Scientist: The target is a PEP-CTERM sorting domain-containing protein from unclassified Colwellia: MKKLLIVATLILSATFGGNANAGLITLSADQSDVLVGEMMEITLNATGFDEFDAFSLNVDFDTSVFSFLPTTFTTELSTTFMLWSQVGSGVAIGFVDFIPSSGDFLLGKFTLQAIEAGTTDFSVVVNEFTLSDPFDILAVATPVNADALGQVSASVTDVPEPSTLAIFALGLMGLMTRSLKKKS

The starting antibody Fv, with heavy (HC) and light (LC) chains each numbered sequentially, is: VH: QVQLVQSGAEVKKPGSSVKVSCKASGGSVISIETSWVRQAPGQGLEYLGEVITLYDAANYNKKFKGRVTITADKSTSTAYMELSSLRSEDTAVYYCARRLLDLETVPFLGPYWGQGTMVTVSS VL: DVVMTQSPLSLPVTLGQPASISCRSSQSLLDSKGNNKLNWFQQRPGQSPRRLIYKASNRASGVPDRFSGSGSGTDFTLKISRVEAEDVGVYYCMQKQDEPPTFGQGTKLEIK

Folding the sequences together gives this model.
Amino acid sequence: MKKLLIVATLILSATFGGNANAGLITLSADQSDVLVGEMMEITLNATGFDEFDAFSLNVDFDTSVFSFLPTTFTTELSTTFMLWSQVGSGVAIGFVDFIPSSGDFLLGKFTLQAIEAGTTDFSVVVNEFTLSDPFDILAVATPVNADALGQVSASVTDVPEPSTLAIFALGLMGLMTRSLKKKS
Amino acid sequence: QVQLVQSGAEVKKPGSSVKVSCKASGGSVISIETSWVRQAPGQGLEYLGEVITLYDAANYNKKFKGRVTITADKSTSTAYMELSSLRSEDTAVYYCARRLLDLETVPFLGPYWGQGTMVTVSS
Amino acid sequence: DVVMTQSPLSLPVTLGQPASISCRSSQSLLDSKGNNKLNWFQQRPGQSPRRLIYKASNRASGVPDRFSGSGSGTDFTLKISRVEAEDVGVYYCMQKQDEPPTFGQGTKLEIK
């Protein structure tokens, strides 16, 4: 019996009119309920970007619940000066290139491993997108409009250890025997 | 955090040269751009020039008539500004400002500023 | 070079009151796309400058919304709606429409 793959994407209909010139990053995940040890894939798609040659963004999630597998990262962008790494708040992604990028593209796709039972939200925090001007001074580049949509939640379930279940059962029996000793 | 550490204060004679360094100290750092400005005592800011490391390009304020040379050393994450044929009016605090990529310490590309380097040209 | 003229050069302000700084350029700062190539910088005592406003009216990342910029062409204004103690410092306008980029003289904001 095949498992149903559920992809959750949150797209606000009002945003179609809110930022007509902003590039849009959409976050999605291939699963929402996993067991400890299982994998989940995050996809960041970009649409409608004006030209940029640098950015920094984070994918925020609880790193005590999921761990990033950096060798799984793929993108349609040039990776020559691109970096990605797990940080305390999730995954950080940085990009620089000699040639501006624009339009629609796969910004990133990567795998997380569930490492502990818990619940977490996933969201994109756009720190900046910029386009360099060779005559910009004070190391200041022109900001490029970018928005992010999509918030995904995931739950990780663990299997109780047999010794924990045994201790709970013995405790419950102890409470029952204590009750039975009352007055005879 | 990315930290920019500039070289120490210098006292120079007129006609000599000074070379100020600006080193990024952090994890893996990719240098994008470095700009240099100065601020004479009690005065405002003045642009000297910049290097855009990714394009191997430089731009200089023509006021200095080629006295300024700005370079970068990718292997040490250090940028340099050299001002030659020093005059008493070159006495100032010299600042670097840089855009850098470093995912381990900062979420933003910049600009980050050095602490400033006082250069005194005594007549 | 484009001359940038700020007024006032000294601005004592009571905590919690608004402040306003003018900047005038010797030529228009509008580019062919209608953007004003004017920036505002803040330099707190003993610190390096930081950018507050770009393209005349857009706040840089992390800048409180009590800071706002306005103006076009040759006349520009930086406003602080309610001055806080941390706002003490020197404020500079800077143009990047024409080479070389140039700064105004600076406006020193002090608490009365």

Colleague: The structures and outcomes we discuss are a model's predictions, plausible but unverified by measurement.

Scientist: HC Tyr55 rests against target Phe98 and hydrogen-bonds to its backbone and to target Asp53. Does binding survive HC Tyr55→Asn intact?

Colleague: No, it is predicted to weaken. The mutant cannot be placed reliably, but asparagine is probably too short to replace the ring and its hydroxyl.

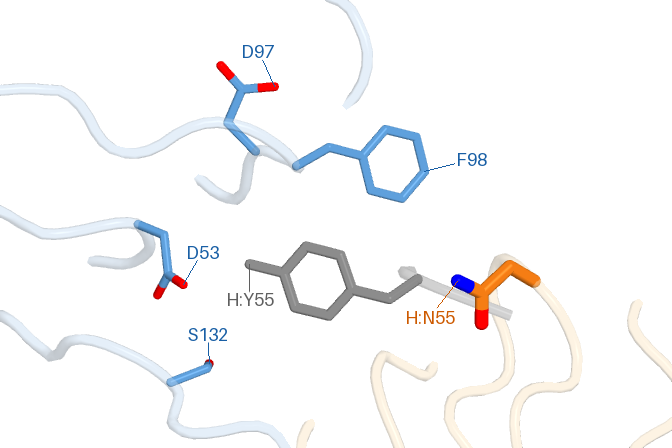
HC Tyr55→Asn, with the old side chain gray, the new one orange, and target Asp53, Asp97 and Phe98 blue. The close-ups each come from a single predicted structure, whose polar contacts are dashed; the description keeps to bonds found in a majority of the models.

Scientist: HC Leu54 touches target Phe81, Val96 and Phe98, the HC Pro107 backbone hydrogen-bonds to target Ser56 and Asn127, and LC Lys96 forms a salt bridge with target Asp136. Will HC Leu54→Ile + HC Pro107→Arg + LC Lys96→Gly let the binder engage more strongly?

Colleague: Yes, far more strongly in the prediction, so all three carry forward. HC Ile54 keeps the same partners, HC Arg107 hydrogen-bonds to target Asn127, and LC Gly96 gives up the salt bridge. The binder shifts, bringing HC Ile32, Glu33 and Ile52 against target Phe98. Covering that greasy ring may help, though no single change can be credited.

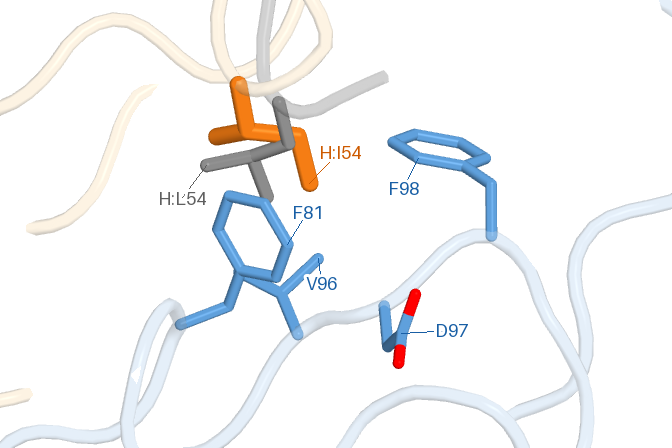
HC Leu54→Ile beside target Phe81, Val96 and Phe98.

Scientist: HC Arg99 touches target Ala139, HC Val106 meets target Ser56, Ala92 and Ile93, and HC Arg107 bonds to target Asn127. Does HC Arg99→Phe + HC Val106→Leu + HC Arg107→Leu bind more tightly or loosely than the best design so far?

Colleague: Far more loosely, the model predicts, with no dependable placement. Replacing both arginines with hydrophobic residues may sacrifice polar interactions, but the changes cannot be separated.

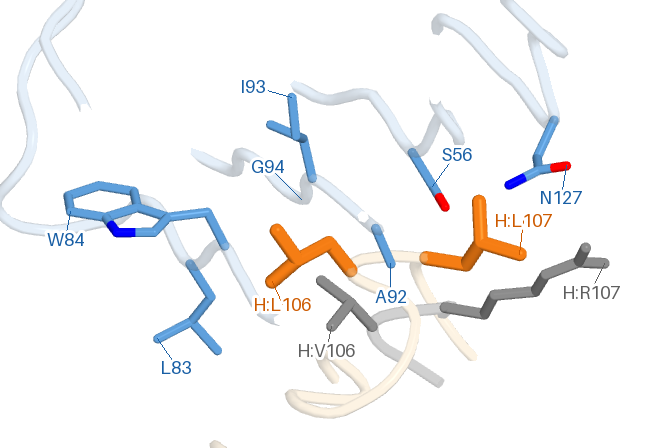
HC Val106→Leu + HC Arg107→Leu near target Ser56, Ala92, Ile93 and Asn127.

Scientist: HC Glu33 lies against target Phe98 and Ala139. Verdict on HC Glu33→Met?

Colleague: Beneficial for predicted binding, and it is kept. Methionine retains both partners, while LC Arg51 gains a hydrogen bond to the target Ile137 backbone. A flexible, uncharged side chain probably suits these nonpolar neighbors better than a carboxylate, which is costly to shield from water.

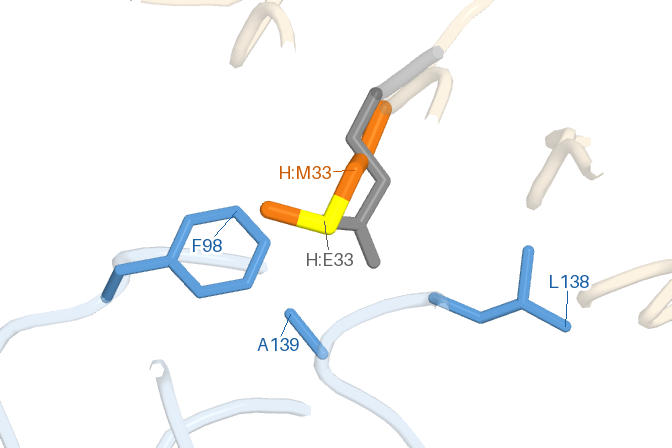
HC Glu33→Met beside target Phe98, Leu138 and Ala139.

Scientist: With that methionine now against target Phe98 and Ala139, I wonder whether HC Met33→Tyr makes a weaker binder.

Colleague: Yes, weaker as modelled, so methionine stays. Tyrosine touches target Ile137 instead, and despite some gains elsewhere, the new LC Arg51 hydrogen bond disappears. The rigid ring may not fit where methionine does.

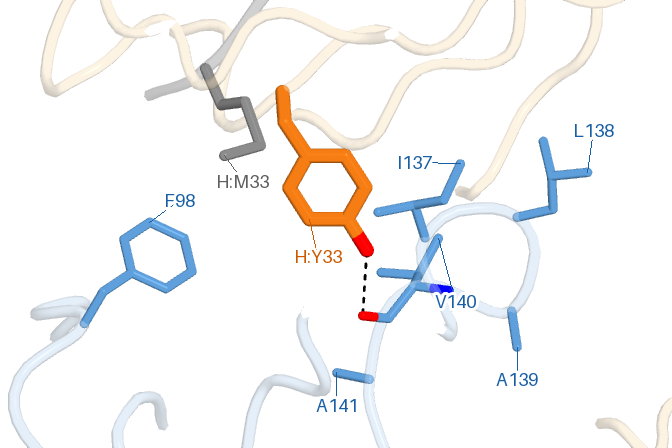
HC Met33→Tyr near target Phe98, Ile137 and Ala139.

Scientist: HC Tyr55 now hydrogen-bonds to target Asp97 and the Phe98 backbone. Would HC Tyr55→Phe be preferred over the best design so far?

Colleague: No, the tyrosine version is expected to bind better. Phenylalanine contacts target Phe81, Asp97 and Phe98 but cannot make those hydrogen bonds, and HC Ile32 and Ile52 lose hold of target Phe98. The hydroxyl seems to anchor this region.

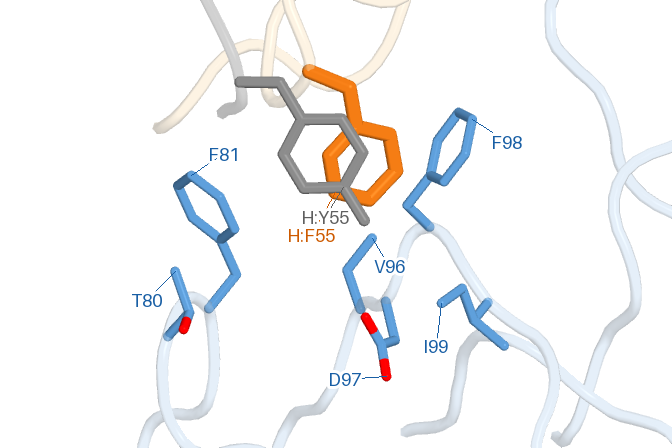
HC Tyr55→Phe beside target Phe81, Asp97 and Phe98.

Scientist: HC Pro111 grazes target Leu138, LC Tyr54 rests on target Thr142, and LC Gly96 skims target Asp133 and Phe135. Does binding survive HC Pro111→Gln + LC Tyr54→Phe + LC Gly96→Lys intact?

Colleague: No, predicted binding weakens sharply, and the arrangement is uncertain. The original lysine may no longer fit the shifted interface, though either other change could be responsible.

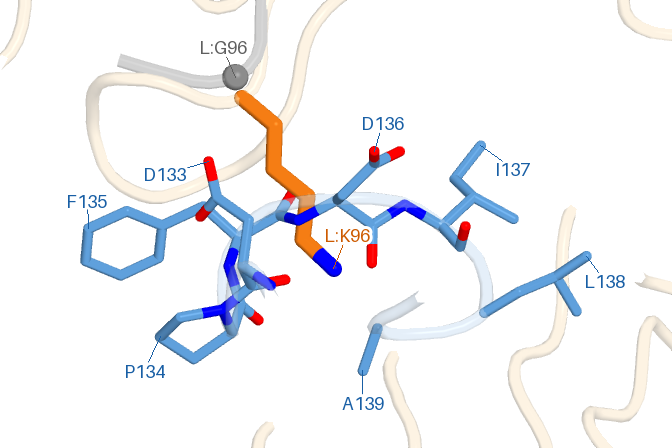
LC Gly96→Lys near target Asp133, Phe135 and Asp136.

Scientist: HC Ile52 touches target Phe98, HC Val106 target Ala92 and Ile93, and LC Tyr54 target Thr142. Will HC Ile52→Leu + HC Val106→Trp + LC Tyr54→Leu engage the target more strongly?

Colleague: No, much less strongly, by prediction. HC Leu52 keeps its partner. HC Trp106 retains a backbone hydrogen bond to target Ser56 and additionally reaches Leu83, Trp84 and Gly94. But LC Leu54 makes only glancing contact, and LC Arg51 loses its bond to target Ile137. The added bulk may strain the fit, or the light-chain losses may dominate.

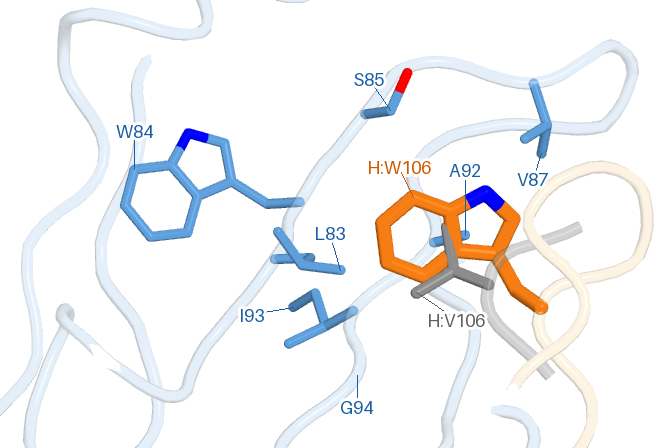
HC Val106→Trp near target Leu83, Trp84, Ala92 and Ile93.

Scientist: HC Ile32 sits against target Val96 and Phe98, HC Leu101 meets target Leu83, and HC Pro111 brushes target Leu138. Is binding tighter or looser with HC Ile32→Val + HC Leu101→Arg + HC Pro111→Ile?

Colleague: Much looser in the model, with no trustworthy contacts to inspect. Putting arginine's charge against a hydrophobic patch is one plausible cause.

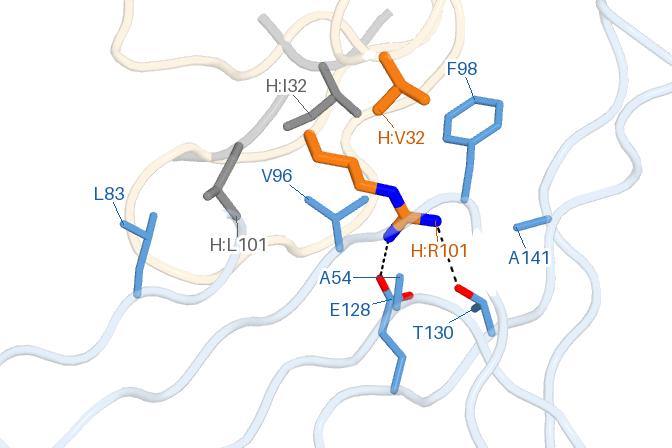
HC Leu101→Arg + HC Ile32→Val near target Leu83, Val96 and Phe98.

Scientist: HC Ile54 covers target Phe81, Val96 and Phe98, HC Tyr55 bonds to target Asp97 and Phe98, and HC Pro111 just reaches target Leu138. Verdict on HC Ile54→Glu + HC Tyr55→Phe + HC Pro111→Lys?

Colleague: Highly detrimental to predicted binding, and no clear binding geometry emerges. Removing the hydroxyl is already unfavorable alone, and a carboxylate among hydrophobic residues probably adds to the cost.

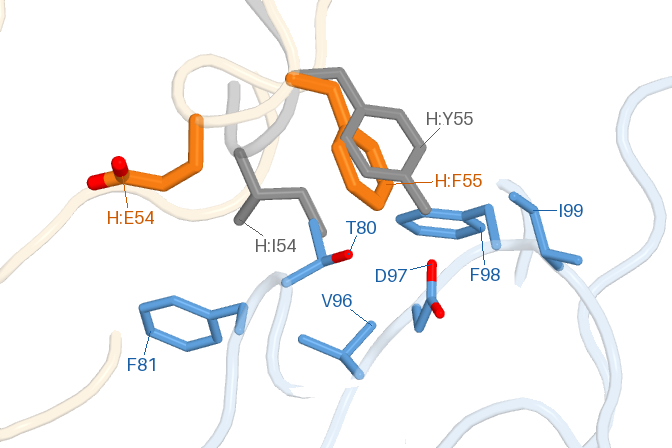
HC Tyr55→Phe + HC Ile54→Glu near target Phe81, Val96, Asp97 and Phe98.

Scientist: HC Arg99 currently hydrogen-bonds to target Ser132. Might HC Arg99→Ala make a weaker binder?

Colleague: Yes, it is computed to be weaker. Alanine makes no lasting target contact, the salt bridge from LC Arg51 to target Asp136 goes, and LC Phe103 leaves target Ile137. Arginine's long polar reach may help hold this target loop in place.

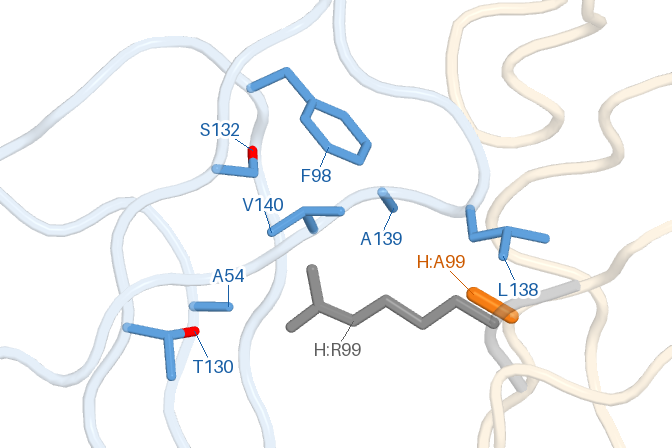
HC Arg99→Ala near target Thr130, Ser132 and Ala139.

Scientist: HC Phe108 lies across target Ala54, Phe55, Ser56, Val96 and Glu128. Would the HC Phe108→Thr mutant be preferred?

Colleague: No, the best design so far has much better predicted binding. Threonine hydrogen-bonds to target Glu128 but loses the broad packing, and the LC Arg51 salt bridge disappears. A small polar group apparently cannot replace a ring covering these strands.

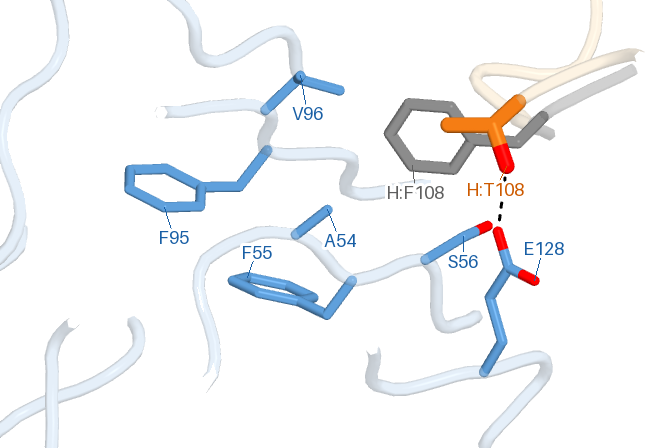
HC Phe108→Thr beside target Ala54, Phe55, Val96 and Glu128.

Scientist: HC Tyr55 bonds to target Asp97 and Phe98, HC Arg107 to target Asn127, and LC Gly96 grazes target Asp133 and Phe135. Does binding survive HC Tyr55→Ile + HC Arg107→His + LC Gly96→Met intact?

Colleague: No, it is expected to weaken greatly. HC His107 hydrogen-bonds to target Asn58 and Asn127, and LC Met96 rests on target Phe135. HC Ile55 still touches target Phe98 but lacks tyrosine's hydrogen bonds, which probably contributes, given the other replacements there.

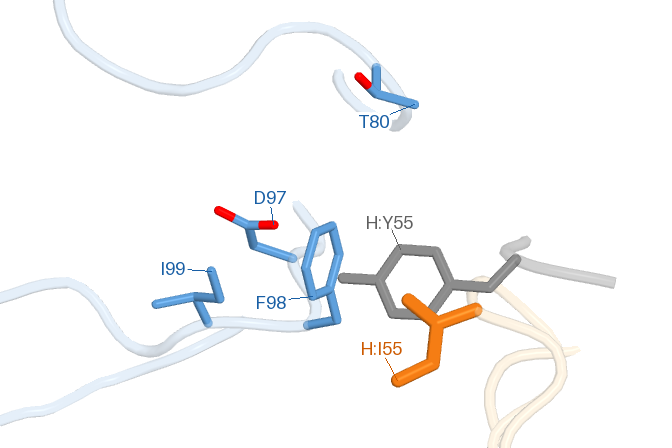
HC Tyr55→Ile near target Asp97, Phe98 and Ile99.

Scientist: HC Glu104 only brushes target Val87. Will HC Glu104→Trp let the binder engage more strongly?

Colleague: No, less strongly, according to the prediction. Tryptophan makes the same marginal contact, so the contacts do not explain the loss.

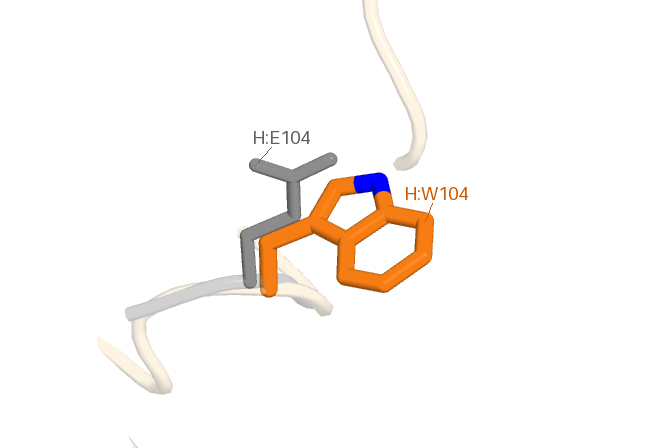
HC Glu104→Trp, with no target residue close enough to be drawn.

Scientist: HC Ser35 hydrogen-bonds to the target Leu138 backbone, HC Arg99 to target Ser132, and HC Thr105 skims target Ala92. Does HC Ser35→Arg + HC Arg99→Gly + HC Thr105→Glu bind more tightly or loosely?

Colleague: Far more loosely as modelled, and its position on the target is unresolved. Arginine may crowd the space around target Leu138, while glycine, like alanine, lacks the reach of HC Arg99.

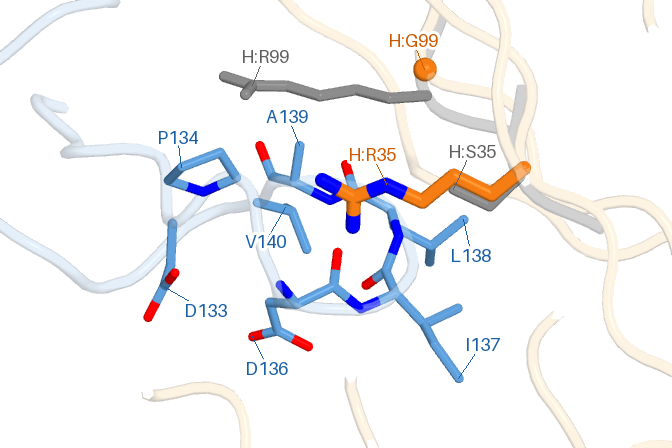
HC Ser35→Arg + HC Arg99→Gly near target Ile137, Leu138 and Ala139.

Scientist: Which design is best overall?

Colleague: The one carrying HC Glu33→Met + HC Leu54→Ile + HC Pro107→Arg + LC Lys96→Gly. It is predicted to bind far better than the start, with a confidently modelled interface. Its sequence is: VH: QVQLVQSGAEVKKPGSSVKVSCKASGGSVISIMTSWVRQAPGQGLEYLGEVITIYDAANYNKKFKGRVTITADKSTSTAYMELSSLRSEDTAVYYCARRLLDLETVRFLGPYWGQGTMVTVSS VL: DVVMTQSPLSLPVTLGQPASISCRSSQSLLDSKGNNKLNWFQQRPGQSPRRLIYKASNRASGVPDRFSGSGSGTDFTLKISRVEAEDVGVYYCMQGQDEPPTFGQGTKLEIK

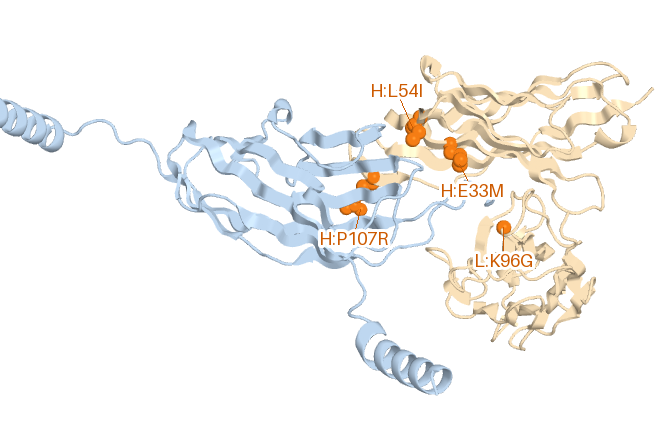
The final complex, with the target pale blue, the binder pale orange, and side chains that differ from the start as orange spheres.

Scientist: What does this target want from a binder?

Colleague: The predictions favor hydrophobic cover around target Phe81, Val96 and Phe98, supplied by HC Ile32, Met33, Ile52 and Ile54, with both the ring and hydroxyl of HC Tyr55 alongside. On the target strands, they favor broad aromatic packing from HC Phe108, accompanied by aliphatic HC Leu101 and Val106.

The target loop from Ser132 to Val140 is held by small HC Ser35, long polar HC Arg99, and positive LC Lys37 and Arg51, which pair with target Asp133 and Asp136. HC Ile54, HC Arg107 and LC Gly96 are favored as a group, with their separate contributions unknown.

The predictions argue against losing the HC Tyr55 hydroxyl, shrinking HC Arg99 or Phe108, or putting glutamate or tyrosine at HC position 33. Combined changes suggest, less firmly, keeping charge off the hydrophobic patches. Extra bulk is no shortcut either, since both tryptophan-bearing mutants have weaker predicted binding.